The target is UPF0225 protein SAMN05421806_103366, from Actinomycetes.

Target sequence: MSRRPKRRAQQPAAQRTPAPPVTAASPCPCGRGNPYGECCGRLHSGAEKAAAPEELMRSRYAAFVVRDEPYLLRTWHPDTRPPGVDFSPGLRWTGLEIEATSEGTAFHGTGTVTFRARYIDAGVLGELHERSRFERVDGAWVYVDGDFLD

Starting minibinder sequence: MKKIKKKLRKKLRELLKEYPKQNWKAVFKGMRFFLRLAKKEGVSRKEADKIVKKIFREVKKELKKERQ

The predicted pose of the binder on its target:
Amino acid sequence: MSRRPKRRAQQPAAQRTPAPPVTAASPCPCGRGNPYGECCGRLHSGAEKAAAPEELMRSRYAAFVVRDEPYLLRTWHPDTRPPGVDFSPGLRWTGLEIEATSEGTAFHGTGTVTFRARYIDAGVLGELHERSRFERVDGAWVYVDGDFLD
Amino acid sequence: MKKIKKKLRKKLRELLKEYPKQNWKAVFKGMRFFLRLAKKEGVSRKEADKIVKKIFREVKKELKKERQ
């Protein structure tokens, strides 16, 4: 129990980041059921690169959950890369469902992933339904852009 | 509601110009903006999602044409 005077306490980060901490032993946010360190954490650390657009999409979703801005920026196509990432304080991600992929094999330079990313904002469930486009740049898959679907 | 949708369209154009290619950022900011303006209209969150995403898609198409 902390004895520090509250007059110097800043608002706890938990009020602005409601998601629980993700550690290497936590279930990976991408939803495959593997521990984070053995799943998307491999990609976030730089030990491996995504082998296909689906794996990249899962790892980028997980990066939004853990707020890994450097990973998101380095996996963004150079032509579409923003100067920074906004993690939408007060929004909590609750799941990812991959619906479809097209192209994106070792013989393709492009690919797409259609998915639903679910969240809670202000106590209400929401969902991003999107088809994302990916390209291979210098041998690595990167995110280009996407279109929201109904 | 027509006036509120006009304001949303203008806001989403500004957001997509300010944050190009950051669709999630723009749509979350657009949603919060719309919900604040439509507070008295009794719009459900599900209905608000539909309205915001529809206008977002329309604005994105408009901006893409302007760049050609």
């Amino acid at each position: 129990m902390s004895r520090r005077p509250k007059r110097r306490a800043q608002q706890p980060a938990a009020q602005r980041t409601p998601a629980p901490p993700v550690t290497a032993a936590s279930p990976c946010p991408c939803g495959r059921g593997n521990p984070y360190g053995e799943c998307c954490g491999r990609l976030h650390s730089g030990a491996e690169k995504a082998a296909a657009p689906e794996e990249l999409m899962r790892s980028r979703y997980a990066a939004f959950v853990v707020r890994d801005e450097p990973y998101l920026l380095r996996t963004w196509h150079p032509d579409t890369r923003p100067p920074g990432v906004d993690f939408s304080p007060g929004l909590r991600w609750t799941g990812l469902e991959i619906e479809a992929t097209s192209e994106g094999t070792a013989f393709h330079g492009t690919g797409t992933v259609t998915f639903r990313a679910r969240y809670i904002d202000a106590g209400v469930l929401g969902e991003l339904h999107e088809r994302s486009r990916f390209e291979r740049v210098d041998g690595a898959w990167v995110y280009v852009d996407g279109d929201f679907l109904d | 509601m027509k006036k509120i949708k006009k304001k949303l369209r203008k806001k989403l154009r500004e957001l997509l110009k300010e944050y190009p290619k950051q669709n999630w950022k723009a749509v979350f900011k657009g949603m919060r903006f719309f919900l604040r303006l439509a507070k008295k209209e009794g719009v459900s969150r599900k209905e608000a999602d539909k309205i915001v995403k529809k206008i977002f898609r329309e604005v994105k198409k408009e901006l893409k044409k302007e760049r050609q």

Every structure and every verdict on binding here comes from computation, not from measurement.

The first mutant carries M31Q, which replaces a methionine in the binder's second helix that has no consistent contact with the target. It is expected to be a much weaker binder than the starting design, and it cannot be placed reliably on the target. Contacts don't explain this, though Met31 may support the binder's own fold.

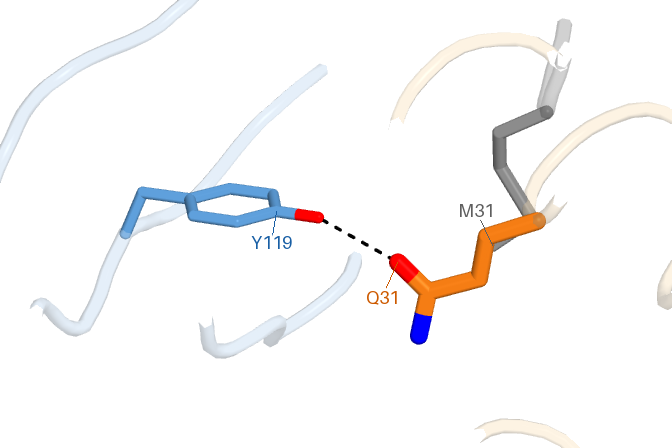
M31Q near target Tyr119, with the old side chain in gray, the new one in orange and the target in blue. Dashes in these pictures mark polar contacts in a single prediction; the text goes by what most predictions agree on, which may be fewer bonds.

W24Y changes a helix 2 tryptophan that nestles among the target's Phe64, Trp93, Phe115, Leu128 and Phe148 and hydrogen bonds to its Glu130. The mutation is predicted to weaken binding, and no clear binding mode emerges. Tyrosine is also aromatic and can donate a hydrogen bond, but its single ring probably fills this pocket less well.

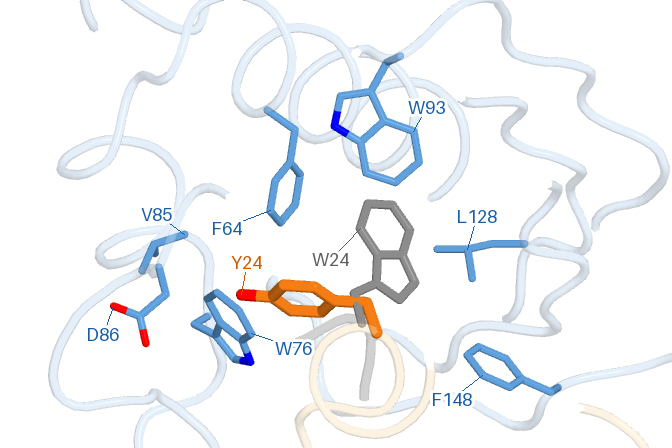
W24Y among target Phe64, Trp93, Leu128 and Phe148.

Next door, N23I replaces an asparagine that hydrogen bonds to target Asp145 and the backbone of Gly146 while resting against Phe148. Predicted binding is far weaker, and the complex is too uncertain to read. Isoleucine's side chain can make neither hydrogen bond, which likely removes a polar anchor.

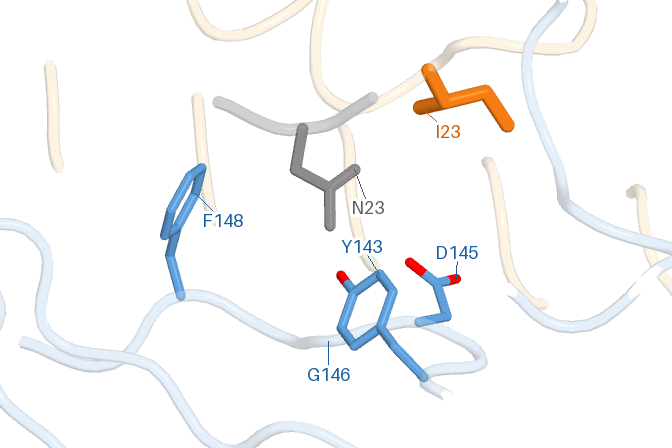
N23I overlaid on the earlier pose, with target Asp145, Gly146 and Phe148.

In helix 3, R57W swaps out an arginine that forms a salt bridge with target Asp150. This mutant is expected to be a much weaker binder. It has no convincing docked position, but trading a flexible, charged partner for a bulky neutral ring is a plausible cause.

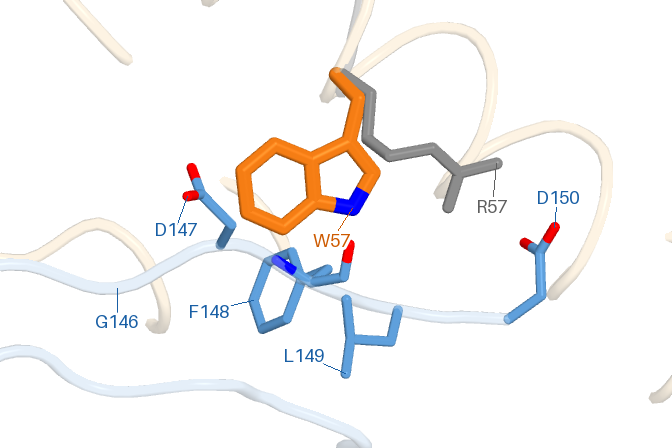
R57W overlaid on the earlier pose, beside target Phe148, Leu149 and Asp150.

W24V returns to the binder tryptophan in the target's aromatic pocket. It is predicted to weaken binding greatly, leaving the binder's placement unresolved. Valine fares worse than tyrosine, which suggests that the cost grows as more of the ring system and its bond to target Glu130 is taken away.

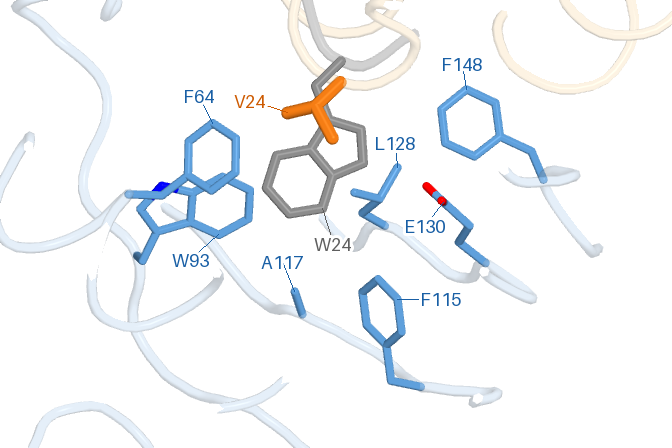
W24V with target Phe64, Trp93, Phe115 and Glu130.

F28Y adds a hydroxyl to a helix 2 phenylalanine lying against the target's Leu91, Trp93, Tyr119 and Leu128. The result is expected to be a far weaker binder, with no dependable model of the complex. This greasy patch may offer the hydroxyl neither room nor a well-placed partner.

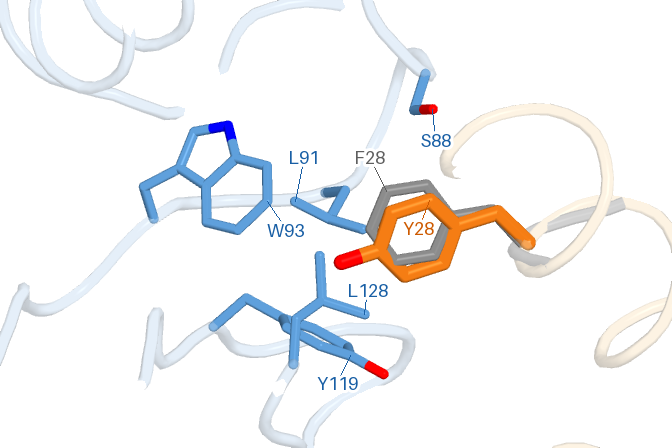
F28Y overlaid on the earlier pose, with target Leu91, Trp93 and Tyr119.

One turn along, R32M replaces the arginine that pairs with target Asp121. It is predicted to weaken binding sharply, and where the binder sits becomes unclear. Methionine keeps much of the length but none of the charge, so the salt bridge probably matters.

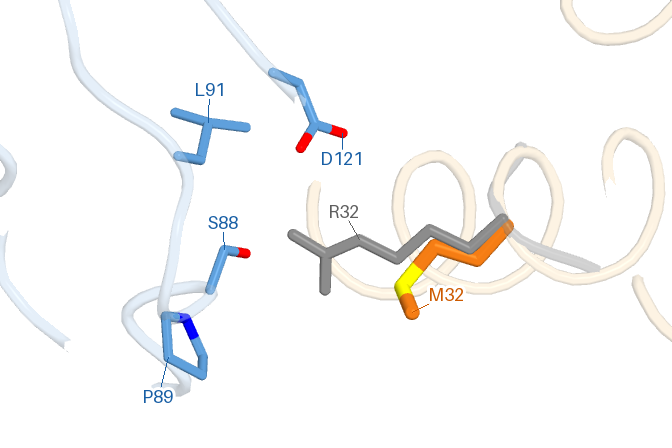
R32M overlaid on the earlier pose, near target Pro89 and Asp121.

K29L, also made on the starting design, changes a helix 2 lysine that only grazes target Asp86. It is predicted to strengthen binding and becomes the running best. Leu29 makes no lasting target contact, but binder Tyr19, Lys21 and Gln22 gain contacts with target Asp86, Pro82 and Gly84, respectively, while hydrogen bonds to the target's Gly146 backbone disappear. The benefit looks indirect, perhaps from a steadier helix.

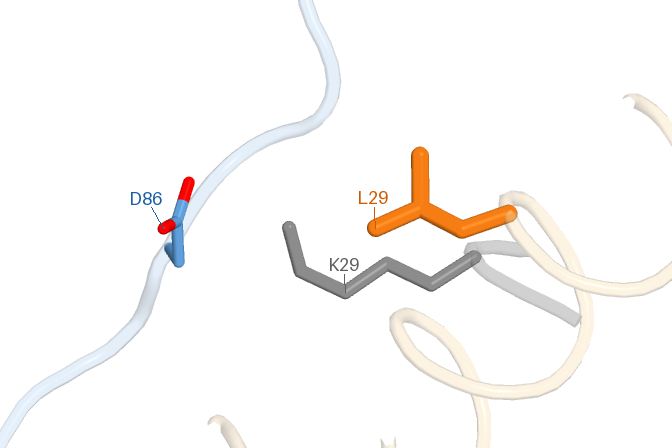
K29L beside target Asp86.

K21H alters a binder loop lysine that now leans on target Thr80 and Pro82. This mutant is expected to be a stronger binder, and the mutation is kept alongside K29L. His21 still touches Thr80 and adds a hydrogen bond to target Asp145, while binder Asn23 recovers its bond to target Gly146. The compact ring seems to hold a donor at a useful distance from the aspartate.

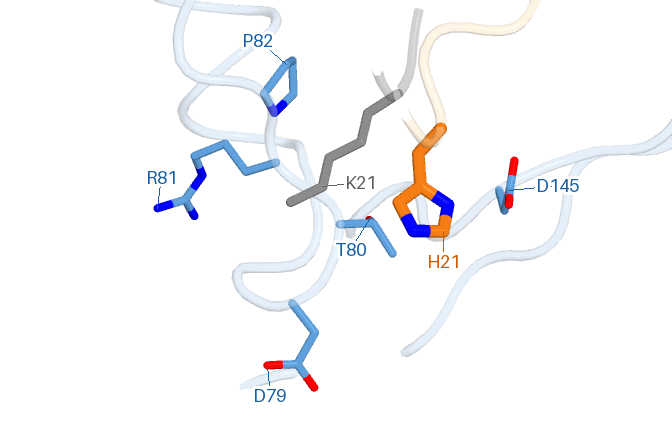
K21H with target Thr80, Pro82 and Asp145.

F56K puts lysine in place of a helix 3 phenylalanine that rests on target Phe148. It is predicted to weaken binding severely, and no trustworthy arrangement of the two proteins results. A charged side chain is presumably a poor cover for that aromatic ring.

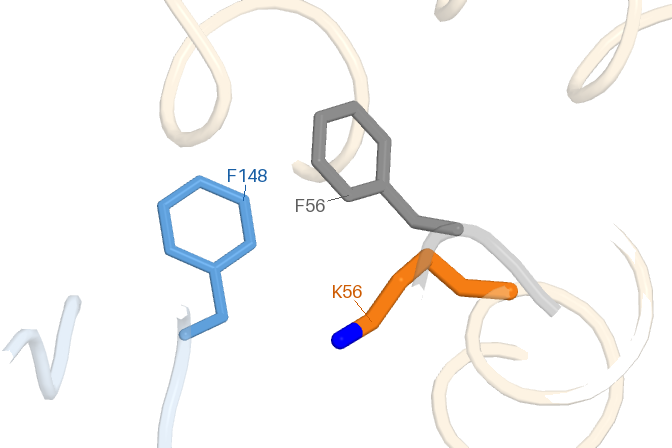
F56K next to target Phe148.

V27S and F28I come together in helix 2, where Val27 touches target Phe148 and Phe28 meets the target's Leu91, Trp93, Tyr119 and Leu128. The pair is predicted to strengthen binding, and both join the running best. Ser27 stays against Phe148, and Ile28 keeps the hydrophobic patch apart from Leu128. Binder Trp24 now also reaches target Met57 and Tyr61. Smaller neighbors may let it settle deeper, though neither mutation can be credited alone.

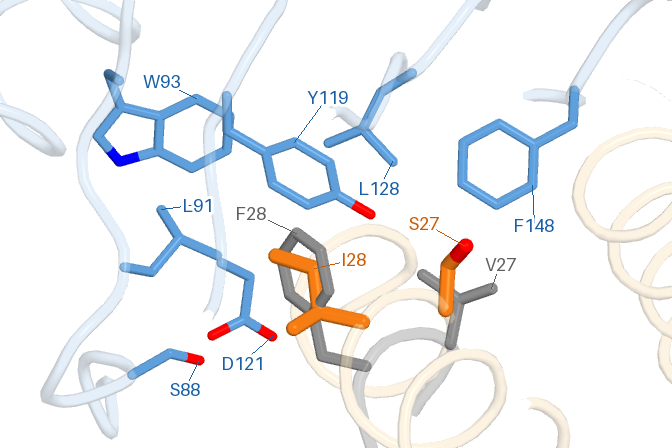
V27S and F28I with target Leu91, Trp93, Tyr119 and Phe148.

H21E replaces the histidine that touches target Thr80 and hydrogen bonds to Asp145. The mutant is expected to be a much weaker binder. Glu21 sits against the same residues but brings a negative charge close to Asp145, and binder Asn23 loses its own bond to that aspartate. Repulsion is the likely cause.

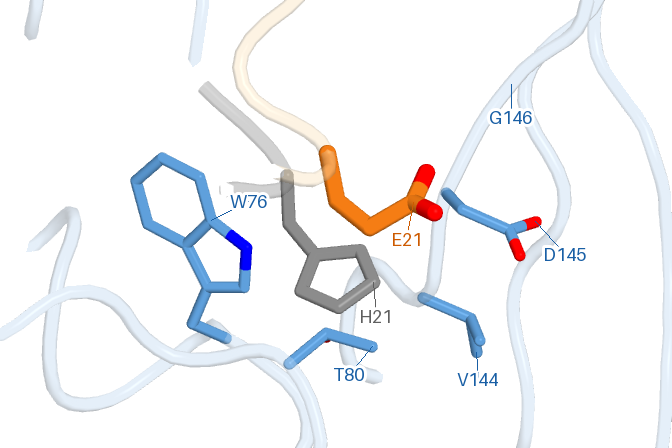
H21E near target Thr80 and Asp145.

K53I and R57H change two helix 3 residues that flank target Phe148, with Lys53 also bonding to the target's Glu127 backbone and Arg57 pairing with its Asp150. Together they are predicted to weaken binding greatly. The binder shifts, leaving Ile53 just brushing target Leu149 and Asp150, while His57 lies against Phe148 and bonds to its backbone. That new bond apparently cannot replace what two long, positive side chains supply.

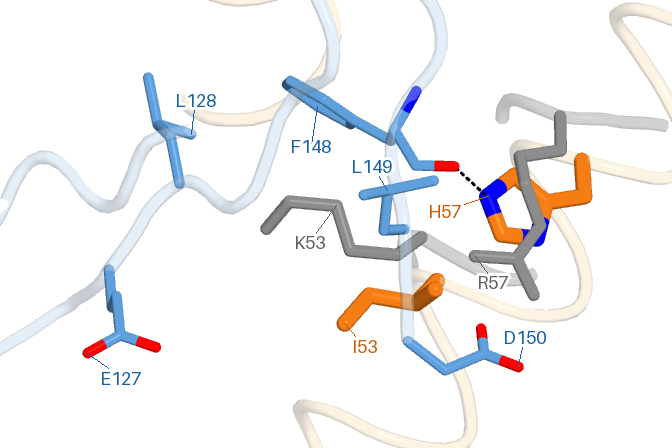
K53I and R57H with target Glu127, Phe148 and Asp150.

Another mutant combines Q22Y and K25N. The binder's loop residue Gln22 lies on target Trp76 and Pro82, and its Lys25 holds target Asp86 through a salt bridge and a backbone hydrogen bond. This is expected to be a weaker binder. Tyr22 adds contacts with target Phe64 and Val85 and bonds to the Asp86 backbone, but Asn25 hardly reaches Asp86. The lost salt bridge, the bulkier loop residue or both could be responsible.

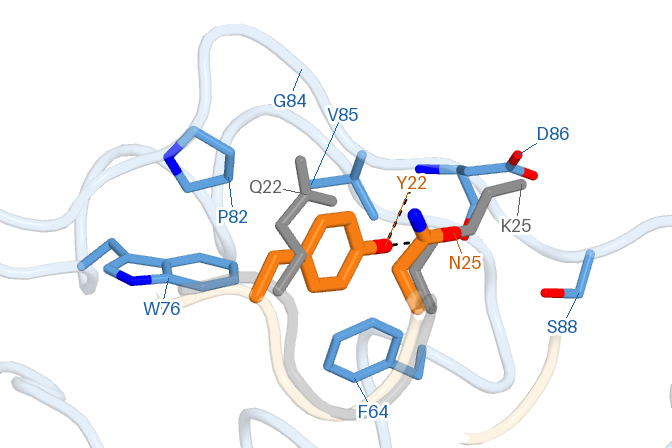
Q22Y and K25N with target Phe64, Trp76, Pro82 and Asp86.

R45P changes a helix 3 arginine that lies along target Val124 and Leu125. It is predicted to strengthen binding and is carried forward. Pro45 touches only Val124, and binder Ile28 loses contact with target Trp93, so the contacts offer no clear explanation. Proline is often comfortable near the start of a helix and may stiffen this one.

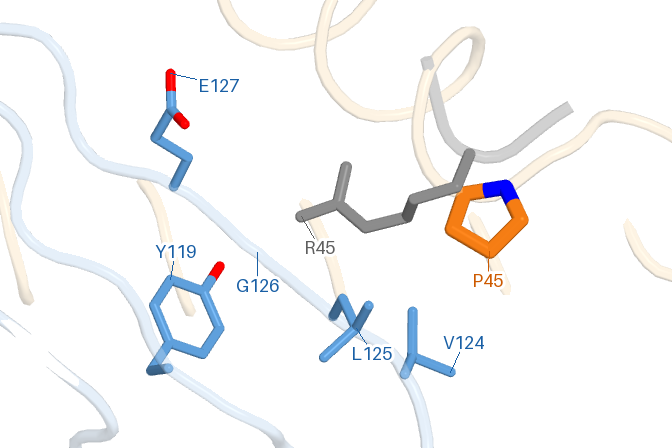
R45P beside target Val124 and Leu125.

Q22M changes only the loop glutamine on target Trp76 and Pro82. The mutant is expected to be a far weaker binder than the new running best. Met22 keeps both contacts, yet binder Asn23 loses its bond to target Asp145, and binder Trp24 loses target Met57 and Phe115. A more hydrophobic residue here may pull these neighbors out of position.

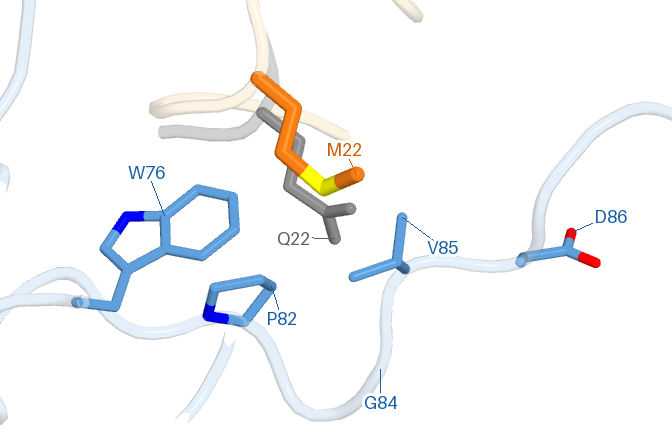
Q22M with target Trp76 and Pro82.

F56W enlarges the binder ring that sits on target Phe148. It is predicted to weaken binding. Trp56 keeps that contact and adds target Asp147, so no lost interaction accounts for the result. Since lysine costs more, the site seems to prefer an aromatic ring, ideally of phenylalanine's size.

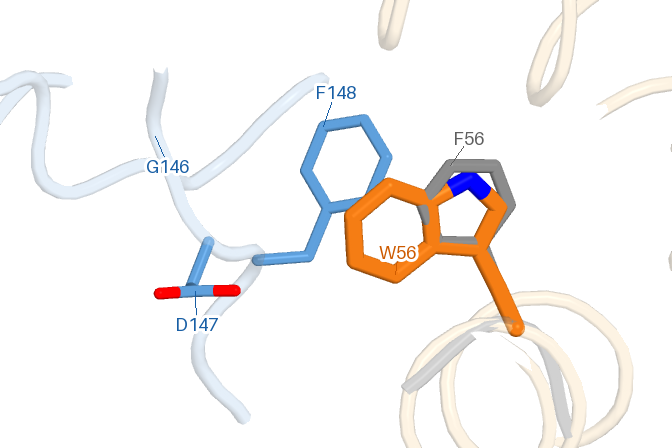
F56W beside target Asp147 and Phe148.

Q22W and P45I replace the glutamine on target Trp76 and Pro82 and the proline on target Val124. This combination is expected to be a much weaker binder. Ile45 still meets Val124 and Trp22 spreads onto target Phe64 and Val85, but binder Trp24 loses its hydrogen bond to target Glu130. Disruption from position 22 would fit the other mutations there, although losing the proline may contribute.

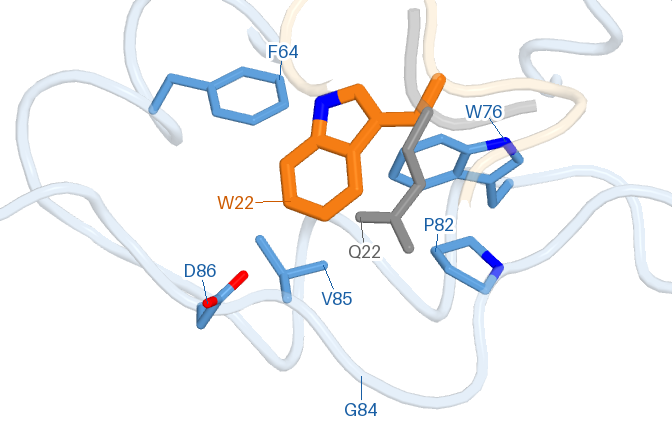
Q22W with target Phe64, Trp76, Pro82 and Val85.

H21Q puts a neutral amide in place of the histidine that contacts target Thr80 and Asp145. It is predicted to weaken binding by a wide margin. Gln21 retains only Thr80, binder Asn23 switches from target Asp145 to Glu130, and binder Trp24 trades target Met57 and Phe115 for Phe87 and Leu91. With lysine and glutamate also behind histidine, its bond to Asp145 probably helps keep this segment aligned.

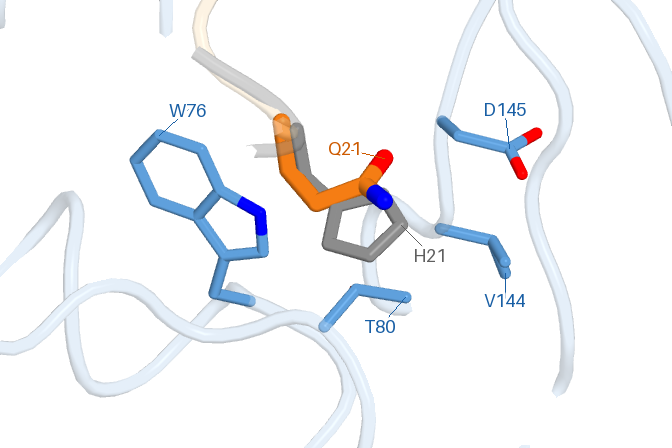
H21Q near target Thr80 and Asp145.

The best design overall carries K21H, V27S, F28I, K29L and R45P. It is expected to be a much stronger binder than the starting design, and its interface is modelled with confidence.

Final sequence: MKKIKKKLRKKLRELLKEYPHQNWKASILGMRFFLRLAKKEGVSPKEADKIVKKIFREVKKELKKERQ

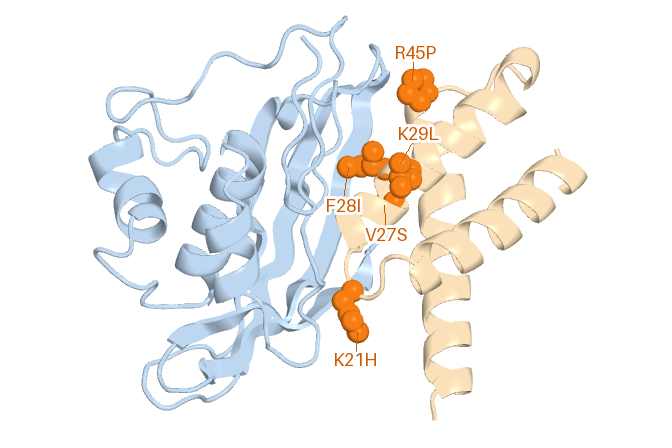
The final complex, with the target in pale blue, the binder in pale orange and the side chains that differ from the start as orange spheres.

The predictions favor a binder built around Trp24, which fills the target pocket lined by Met57, Tyr61, Phe64, Trp93 and Phe115 and hydrogen bonds to Glu130. Beside it, they favor histidine at binder position 21 and asparagine at 23, both bonding to target Asp145, with glutamine between them. Binder position 28 suits a nonpolar side chain against target Leu91 and Tyr119, with isoleucine doing well when paired with Ser27, and position 56 suits phenylalanine against target Phe148.

Around that center, the favored design meets acidic residues with positive ones: binder Lys25, Arg32 and Arg57 pair with target Asp86, Asp121 and Asp150, respectively. The binder's Leu29, Met31 and Pro45 are also preferred, possibly for their effects on its fold.

The predictions argue against shrinking binder Trp24, placing a negative charge near target Asp145, adding a hydroxyl at binder position 28 or stripping the outer salt bridges. They also discourage hydrophobic replacements at binder position 22 and a larger ring at 56, where touching more of the target does not bring stronger predicted binding.